The target was a DUF305 domain-containing protein.

Target sequence: MNIMKTALATAIATLAFSAPALAQDAGFESPEQCTDMSAVGEMDHSAMGHDGPADDTGSESVDLDAMPEHVQENMRRMAITMPAMEEGMMREDADVAFACAMIAHHQGAIDMAQVLLEYGDDPQMIELAGEIIAAQVGEIDKMTAWLVENAE

Starting minibinder: ETLFEEFARAILENPDFLSDPRNEPRLRYFLAERLLGGDRLPPETRRALERLRAHDPEFVERFERRRAARR

This is the structural model for those sequences.
Amino acid sequence: MNIMKTALATAIATLAFSAPALAQDAGFESPEQCTDMSAVGEMDHSAMGHDGPADDTGSESVDLDAMPEHVQENMRRMAITMPAMEEGMMREDADVAFACAMIAHHQGAIDMAQVLLEYGDDPQMIELAGEIIAAQVGEIDKMTAWLVENAE
Amino acid sequence: ETLFEEFARAILENPDFLSDPRNEPRLRYFLAERLLGGDRLPPETRRALERLRAHDPEFVERFERRRAARR
Repeated sequence: MNIMKTALATAIATLAFSAPALAQDAGFESPEQCTDMSAVGEMDHSAMGHDGPADDTGSESVDLDAMPEHVQENMRRMAITMPAMEEGMMREDADVAFACAMIAHHQGAIDMAQVLLEYGDDPQMIELAGEIIAAQVGEIDKMTAWLVENAE
Repeated sequence: ETLFEEFARAILENPDFLSDPRNEPRLRYFLAERLLGGDRLPPETRRALERLRAHDPEFVERFERRRAARR
């Protein structure tokens, strides 16, 4: 008679979190139309002037943990958007390259504005950060929509 | 009308504004201005904060904690 209610209460708690999101981990990702270059990574990297010293970007260049938190957060976000902008601008179609690179560029500006909103106190900079966000979110939406329709 | 007032109105009147993740930067801006202005701001902006907090209490609490820790 009471078999059903006692056994099921325990099983329900585990289903609540099969949510899809890469959620908080995802950060910025370029539109699909912008990432085919990663599969064609046969572009000669030495021609791009990449053959600097091995691992120069490692521990020797900057100790991020010693920096203010707003610097650390900006550098962390830039590590995502800067490569995306560079990859995007390498698309062969100039219109696609513009949209892809500018989407990543705008996300970087929005990220910096959001970091200011977390760590800054100046009313003029906070208002400017809001203006940047409002304008550039809309521009990202326009460029993303254009890519979906035109850059198959 | 300022962007702050525009976003406060959107929070109160646009049922999709809070649920669209693309508005998260706009919500951070609203929270920053709300904290800066405090109780001097119009009553509807307090209602907008209450509505945002009811919708996503962890988002608002994390933002407020982070800002308080900086000061």

All structures and effects on binding described here are a computer model's predictions, presumably sensible but never measured.

## Mutant 1: P25A and R67T

P25A with R67T was predicted to be severely damaging to the starting design. The binder's Pro25 had rested against target Ile110, Gln114 and Ile133, while its Arg67 had hydrogen-bonded to the target backbone at Leu117 and Gly120 and formed a salt bridge with Asp121. The mutant could not be placed reliably, and either substitution could have been responsible.

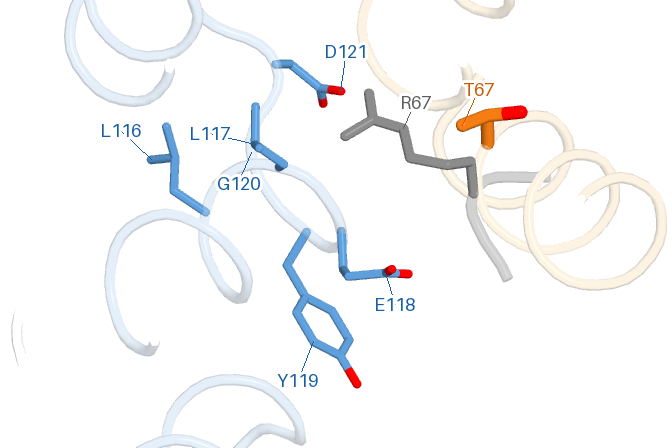
R67T overlaid on the earlier pose beside target residues Leu116 to Asp121, with the old side chain gray, the new one orange and the target's residues blue. Throughout, dashed lines are the polar contacts of just the one model drawn; a bond that most other predictions lack is treated as absent in the text.

## Mutant 2: E33R and A69S

Predicted affinity was higher with E33R and A69S, and this mutant became the incumbent. In binder helix 2, Glu33 had leaned on target Ile126. Arg33 instead formed a salt bridge with target Glu127, which also gained a hydrogen bond from binder Tyr29. Ser69 made no lasting contact, so reversing the charge beside an acidic residue was the likelier cause.

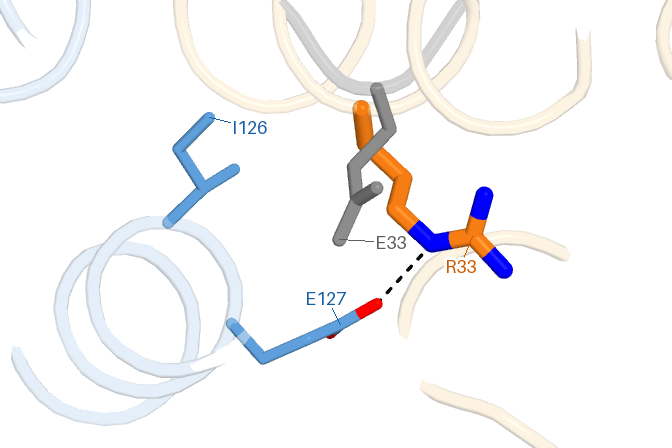
E33R with target Ile126 and Glu127.

## Mutant 3: D20R and R33Q

D20R and R33Q together were expected to hurt badly. The binder's Gln33 still reached target Glu127, but through a neutral hydrogen bond in place of the salt bridge. Binder position 20, in a loop, had no stable contact before or after, leaving its share of the loss unclear.

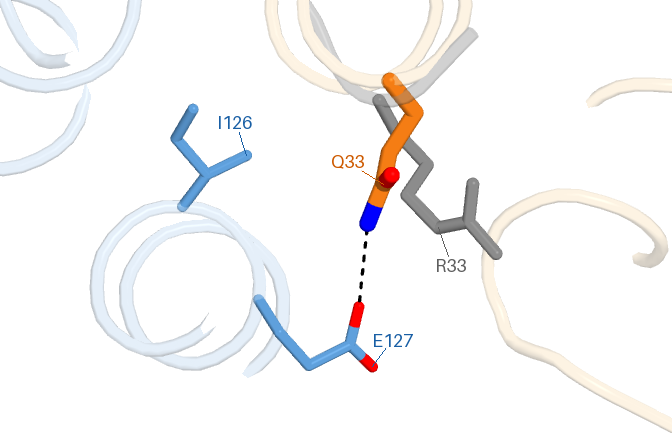
R33Q beside target Ile126 and Glu127.

## Mutant 4: R22G and R33P

With R22G and R33P, predicted affinity was far lower, and no dependable complex emerged. The substitutions removed the binder arginines that had paired with target Asp141 and Glu127, respectively. They may also have destabilized helix 2, since glycine is very flexible and proline interrupts helical hydrogen bonding.

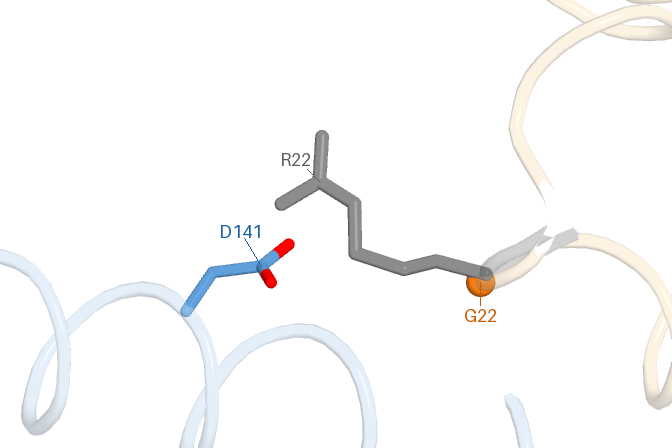
R22G with target Asp141.

## Mutant 5: A32V and L36F

The pair A32V and L36F was predicted to be damaging. On binder helix 2, Val32 kept target Leu117 and added Ile126, while Phe36 covered target Pro123 and Ile126 as leucine had. The binder's Phe63, however, lost contact with target Leu117. The bulkier side chains may have crowded this hydrophobic patch.

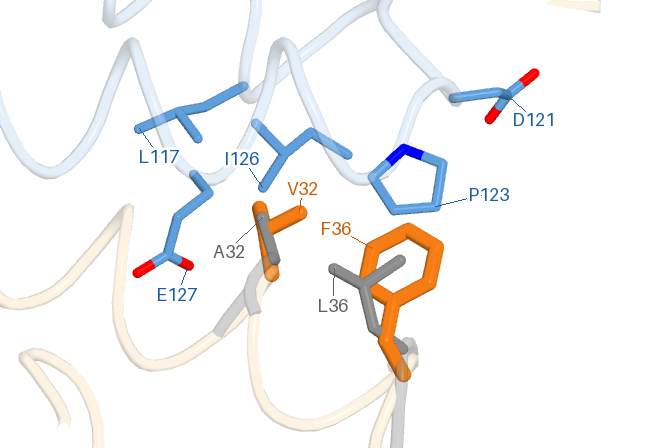
L36F and A32V among target Leu117, Asp121, Pro123, Ile126 and Glu127.

## Mutant 6: R33Q and L41A

R33Q, this time with L41A, lowered predicted affinity. The binder again traded its salt bridge to target Glu127 for a hydrogen bond, and its loop position 41 stayed clear of the target. Two losses with Gln33 suggested that arginine suited this site better, although their different sizes implied that the accompanying substitutions mattered too.

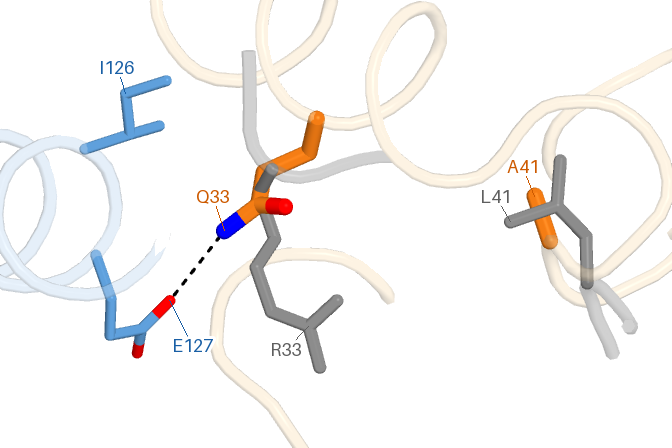
R33Q and L41A, shown with target Ile126 and Glu127.

## Mutant 7: P25T and L36V

P25T combined with L36V was expected to hurt greatly, and the binding geometry became uncertain. In the incumbent, Pro25 had sat against target Ile110, Gln114 and Ile133, and Leu36 against target Pro123 and Ile126. Threonine and valine both branch close to the backbone, which may have suited neither helix 2 nor those surfaces.

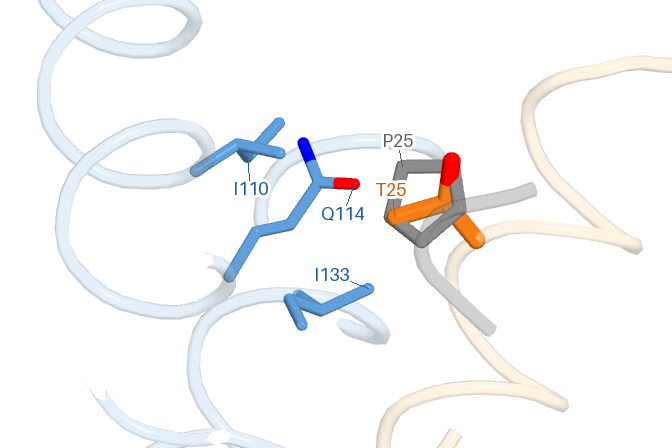
P25T superimposed on the earlier pose, with target Ile110, Gln114 and Ile133.

## Mutant 8: F7V and R33N

F7V and R33N were predicted to be tolerated, but brought no gain and were not kept. Binder position 7 lost a faint contact with target Ala134, and Asn33 only grazed target Ile126 and Glu127. The binder shifted, its Arg62 replacing its Arg66 in a salt bridge to target Glu118. That rearrangement may have offset the loss of Arg33.

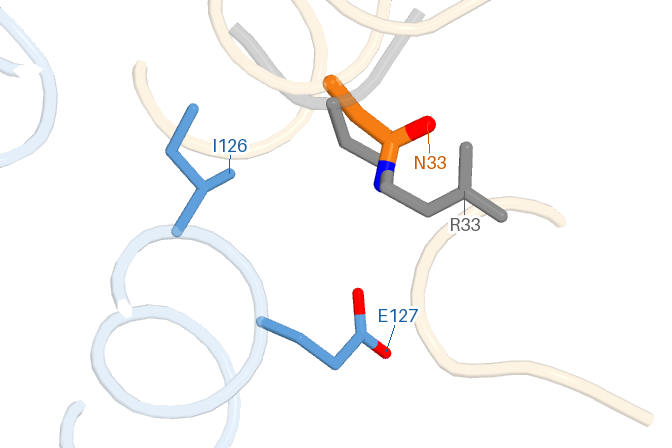
R33N near target Ile126 and Glu127.

## Mutant 9: E24R and R28S

Predicted affinity was essentially unchanged by E24R and R28S, so the incumbent stayed. In binder helix 2, Ser28 preserved the hydrogen bond to target Gln114 but gave up the salt bridge to Glu118, and position 24 lost only glancing contacts. The long, charged Arg28 therefore appeared dispensable.

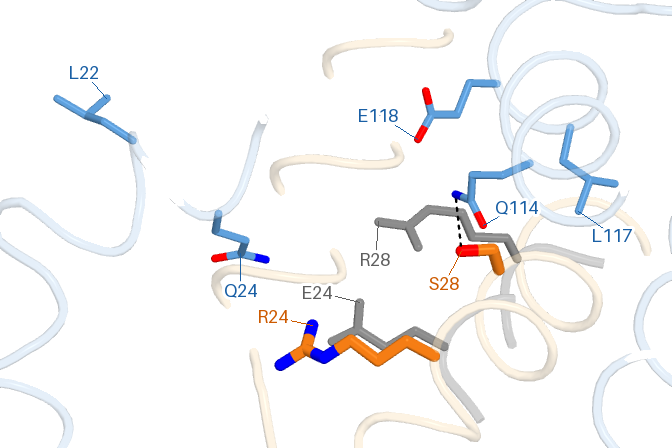
R28S and E24R with target Leu22, Gln24, Gln114, Leu117 and Glu118.

## Mutant 10: R28A and T45H

R28A with T45H was predicted to be advantageous, and both were carried forward. The binder's Ala28 nestled against target Gln114 and Leu117, giving up arginine's polar bonds, while its Glu24 gained a hydrogen bond to Gln114. His45, in binder helix 3, had no persistent target contact. A closer fit around the small methyl group was a plausible explanation, though neither substitution was tested alone.

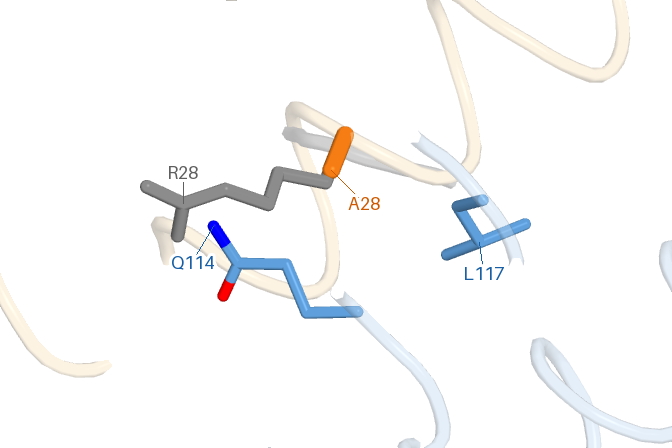
R28A with target Gln114 and Leu117, the old binder overlaid on the new pose.

## Mutant 11: N23M and L36I

N23M and L36I gave much lower predicted affinity, with no trustworthy placement of the binder. Its Asn23 had not engaged the target, whereas its Leu36 had lain against target Pro123 and Ile126. Isoleucine, like valine earlier, retained the hydrophobic character but moved the branch point. Leucine's shape thus seemed important, although Met23 could also have contributed.

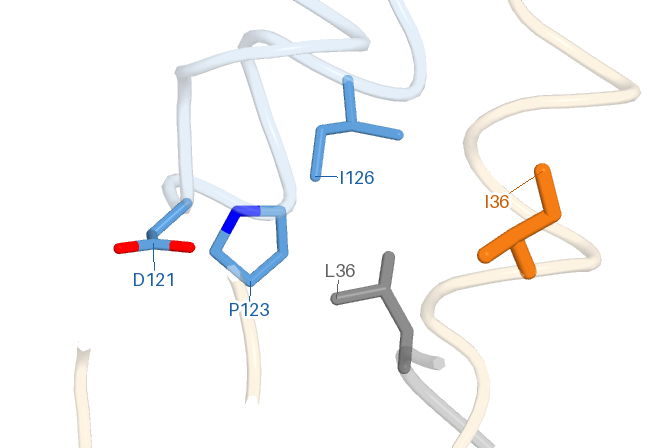
L36I placed on the earlier pose, beside target Asp121, Pro123 and Ile126.

## Mutant 12: E5D and R22Q

E5D and R22Q were expected neither to help nor to hurt, and were not retained. Position 5, in binder helix 1, remained outside the interface. The binder's Gln22 lost the salt bridge to target Asp141 without forming a replacement, suggesting that this ion pair contributed little.

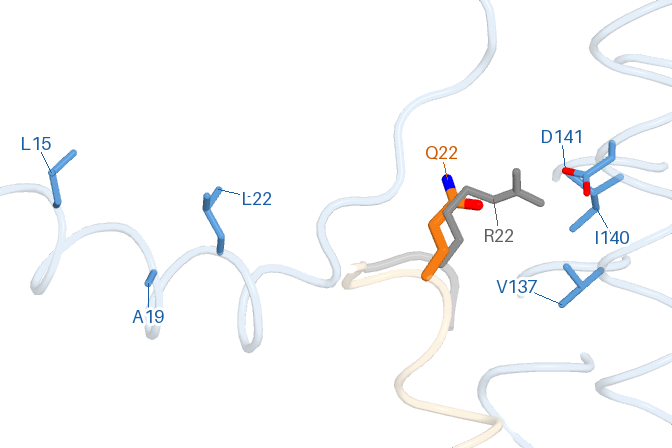
R22Q with target Leu15, Ala19, Leu22, Val137, Ile140 and Asp141.

## Mutant 13: A28G and R70M

Together, A28G and R70M were predicted to be highly damaging. The binder's Gly28 merely brushed target Leu117, where alanine had fitted against both it and Gln114. In binder helix 4, Met70 touched target Asp121 but lost arginine's salt bridge to it and the hydrogen bond to the Tyr119 backbone. The binder also moved, perhaps because both helices had lost a point of support.

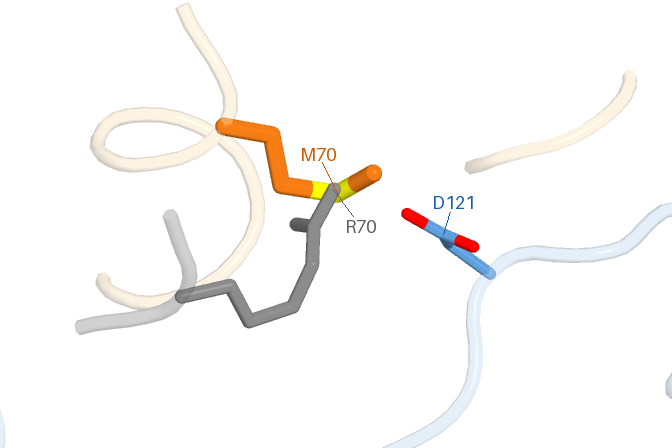
R70M beside target Asp121, the old binder superimposed on the new pose.

## Mutant 14: F59T and R66M

Predicted affinity fell sharply with F59T and R66M, both in binder helix 4. Arg66 had bridged target Glu73 and Glu118, despite the like charge of target Arg77 nearby, whereas Met66 retained only the contact with target Tyr119. Binder Ala28 also came away from target Gln114 and Leu117. The missing charge probably mattered, but Phe59, which had scarcely met the target, may have supported the binder's fold.

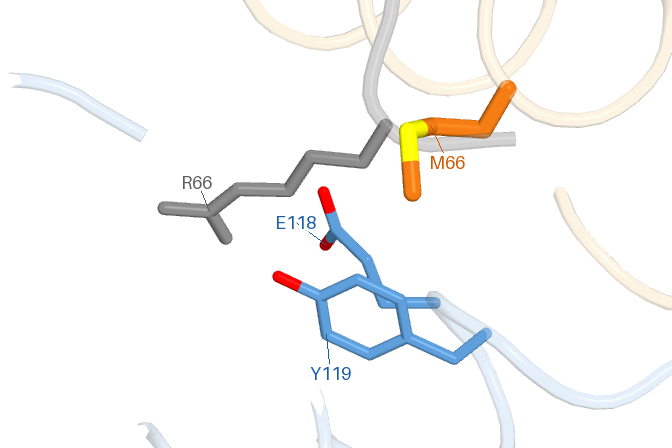
R66M with target Glu118 and Tyr119, the old binder overlaid on the new pose.

## Mutant 15: F7Y and G37A

F7Y and G37A were expected to help, and the mutant replaced the incumbent. Tyr7, in binder helix 1, made only a marginal contact with target Ala134, and binder position 37 stayed off the interface, so the contacts did not explain the gain. Alanine may have steadied helix 2, since it favors helices more than glycine does.

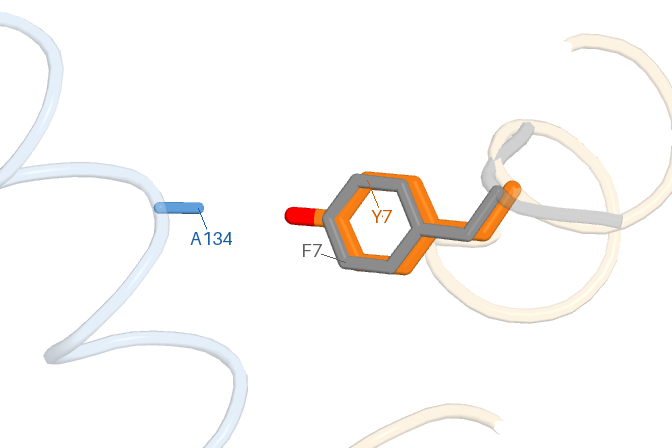
F7Y near target Ala134.

## Mutant 16: R22V and R67K

R22V with R67K had lower predicted affinity than the incumbent. The binder's Val22 lost the salt bridge to target Asp141, but that loss had been tolerated with glutamine, which pointed toward binder Lys67. Although still positive, it kept neither the bridge to target Asp121 nor the backbone hydrogen bonds to Leu117 and Gly120. The site probably depended on arginine's broad guanidinium group, which can reach several acceptors at once.

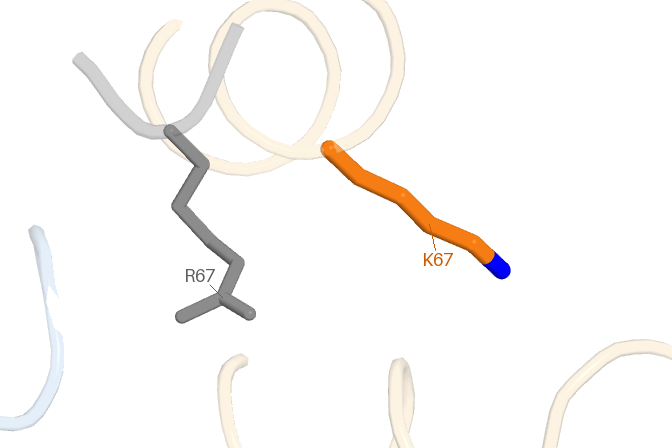
R67K, with the old binder overlaid on the new pose and no target residue near enough to draw.

## Mutant 17: A28L and A32F

A28L plus A32F was predicted to be very damaging, and no credible bound arrangement was found. Both binder alanines had lain against target Leu117, one turn apart on helix 2. Larger side chains probably left the helix no room to approach.

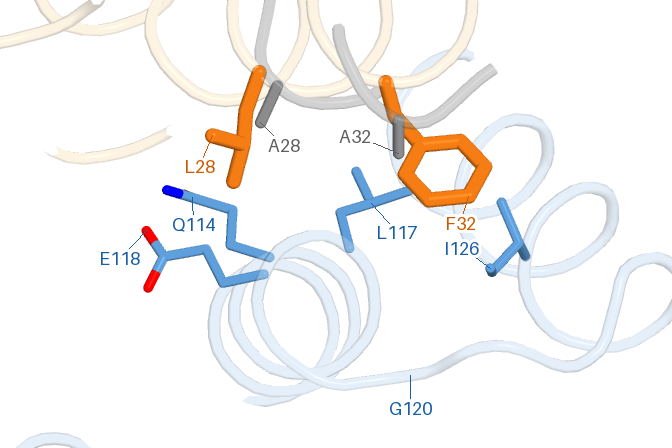
A28L and A32F with target Gln114, Leu117, Glu118, Gly120 and Ile126.

## The resulting design

Mutant 15 was the best overall, with far higher predicted affinity than the starting design. It carried F7Y, R28A, E33R, G37A, T45H and A69S.

Final sequence: ETLFEEYARAILENPDFLSDPRNEPRLAYFLARRLLAGDRLPPEHRRALERLRAHDPEFVERFERRRASRR

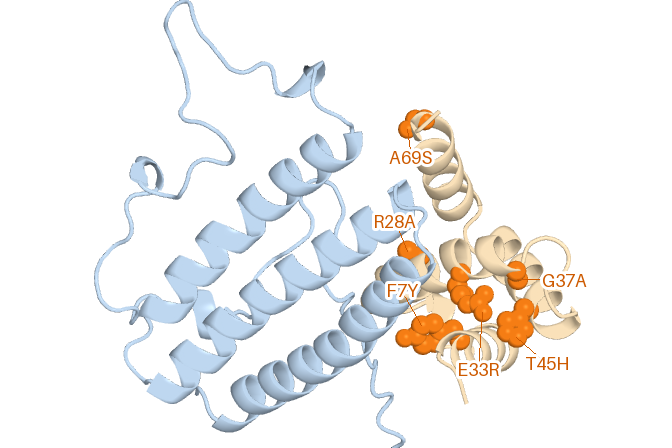
The whole final complex, with the target pale blue, the binder pale orange and side chains that differ from the start as orange spheres.

The predictions favored a closely fitting helix 2 along the target's hydrophobic surface, although paired substitutions left each position's role an inference. The binder did best with Pro25 against target Ile110 and Ile133, small alanines at 28 and 32 against Leu117, and Leu36 against Pro123 and Ile126. Its Tyr29 and Leu3, never varied, also lined the interface. Arginine was preferred at binder position 33, opposite target Glu127, though asparagine was tolerated in a shifted pose.

On helix 4, the predictions favored arginines facing the target's acidic residues and exposed backbone: Arg66 toward Glu73 and Glu118, and Arg67 and Arg70 toward Asp121 and the backbone just before it. The binder's Arg22 salt bridge appeared optional. The changes to avoid were replacing those helix 4 arginines (even with lysine at 67), adding hydrophobic bulk at 28 and 32, reshaping Pro25 or Leu36, and introducing glycine or another proline into helix 2.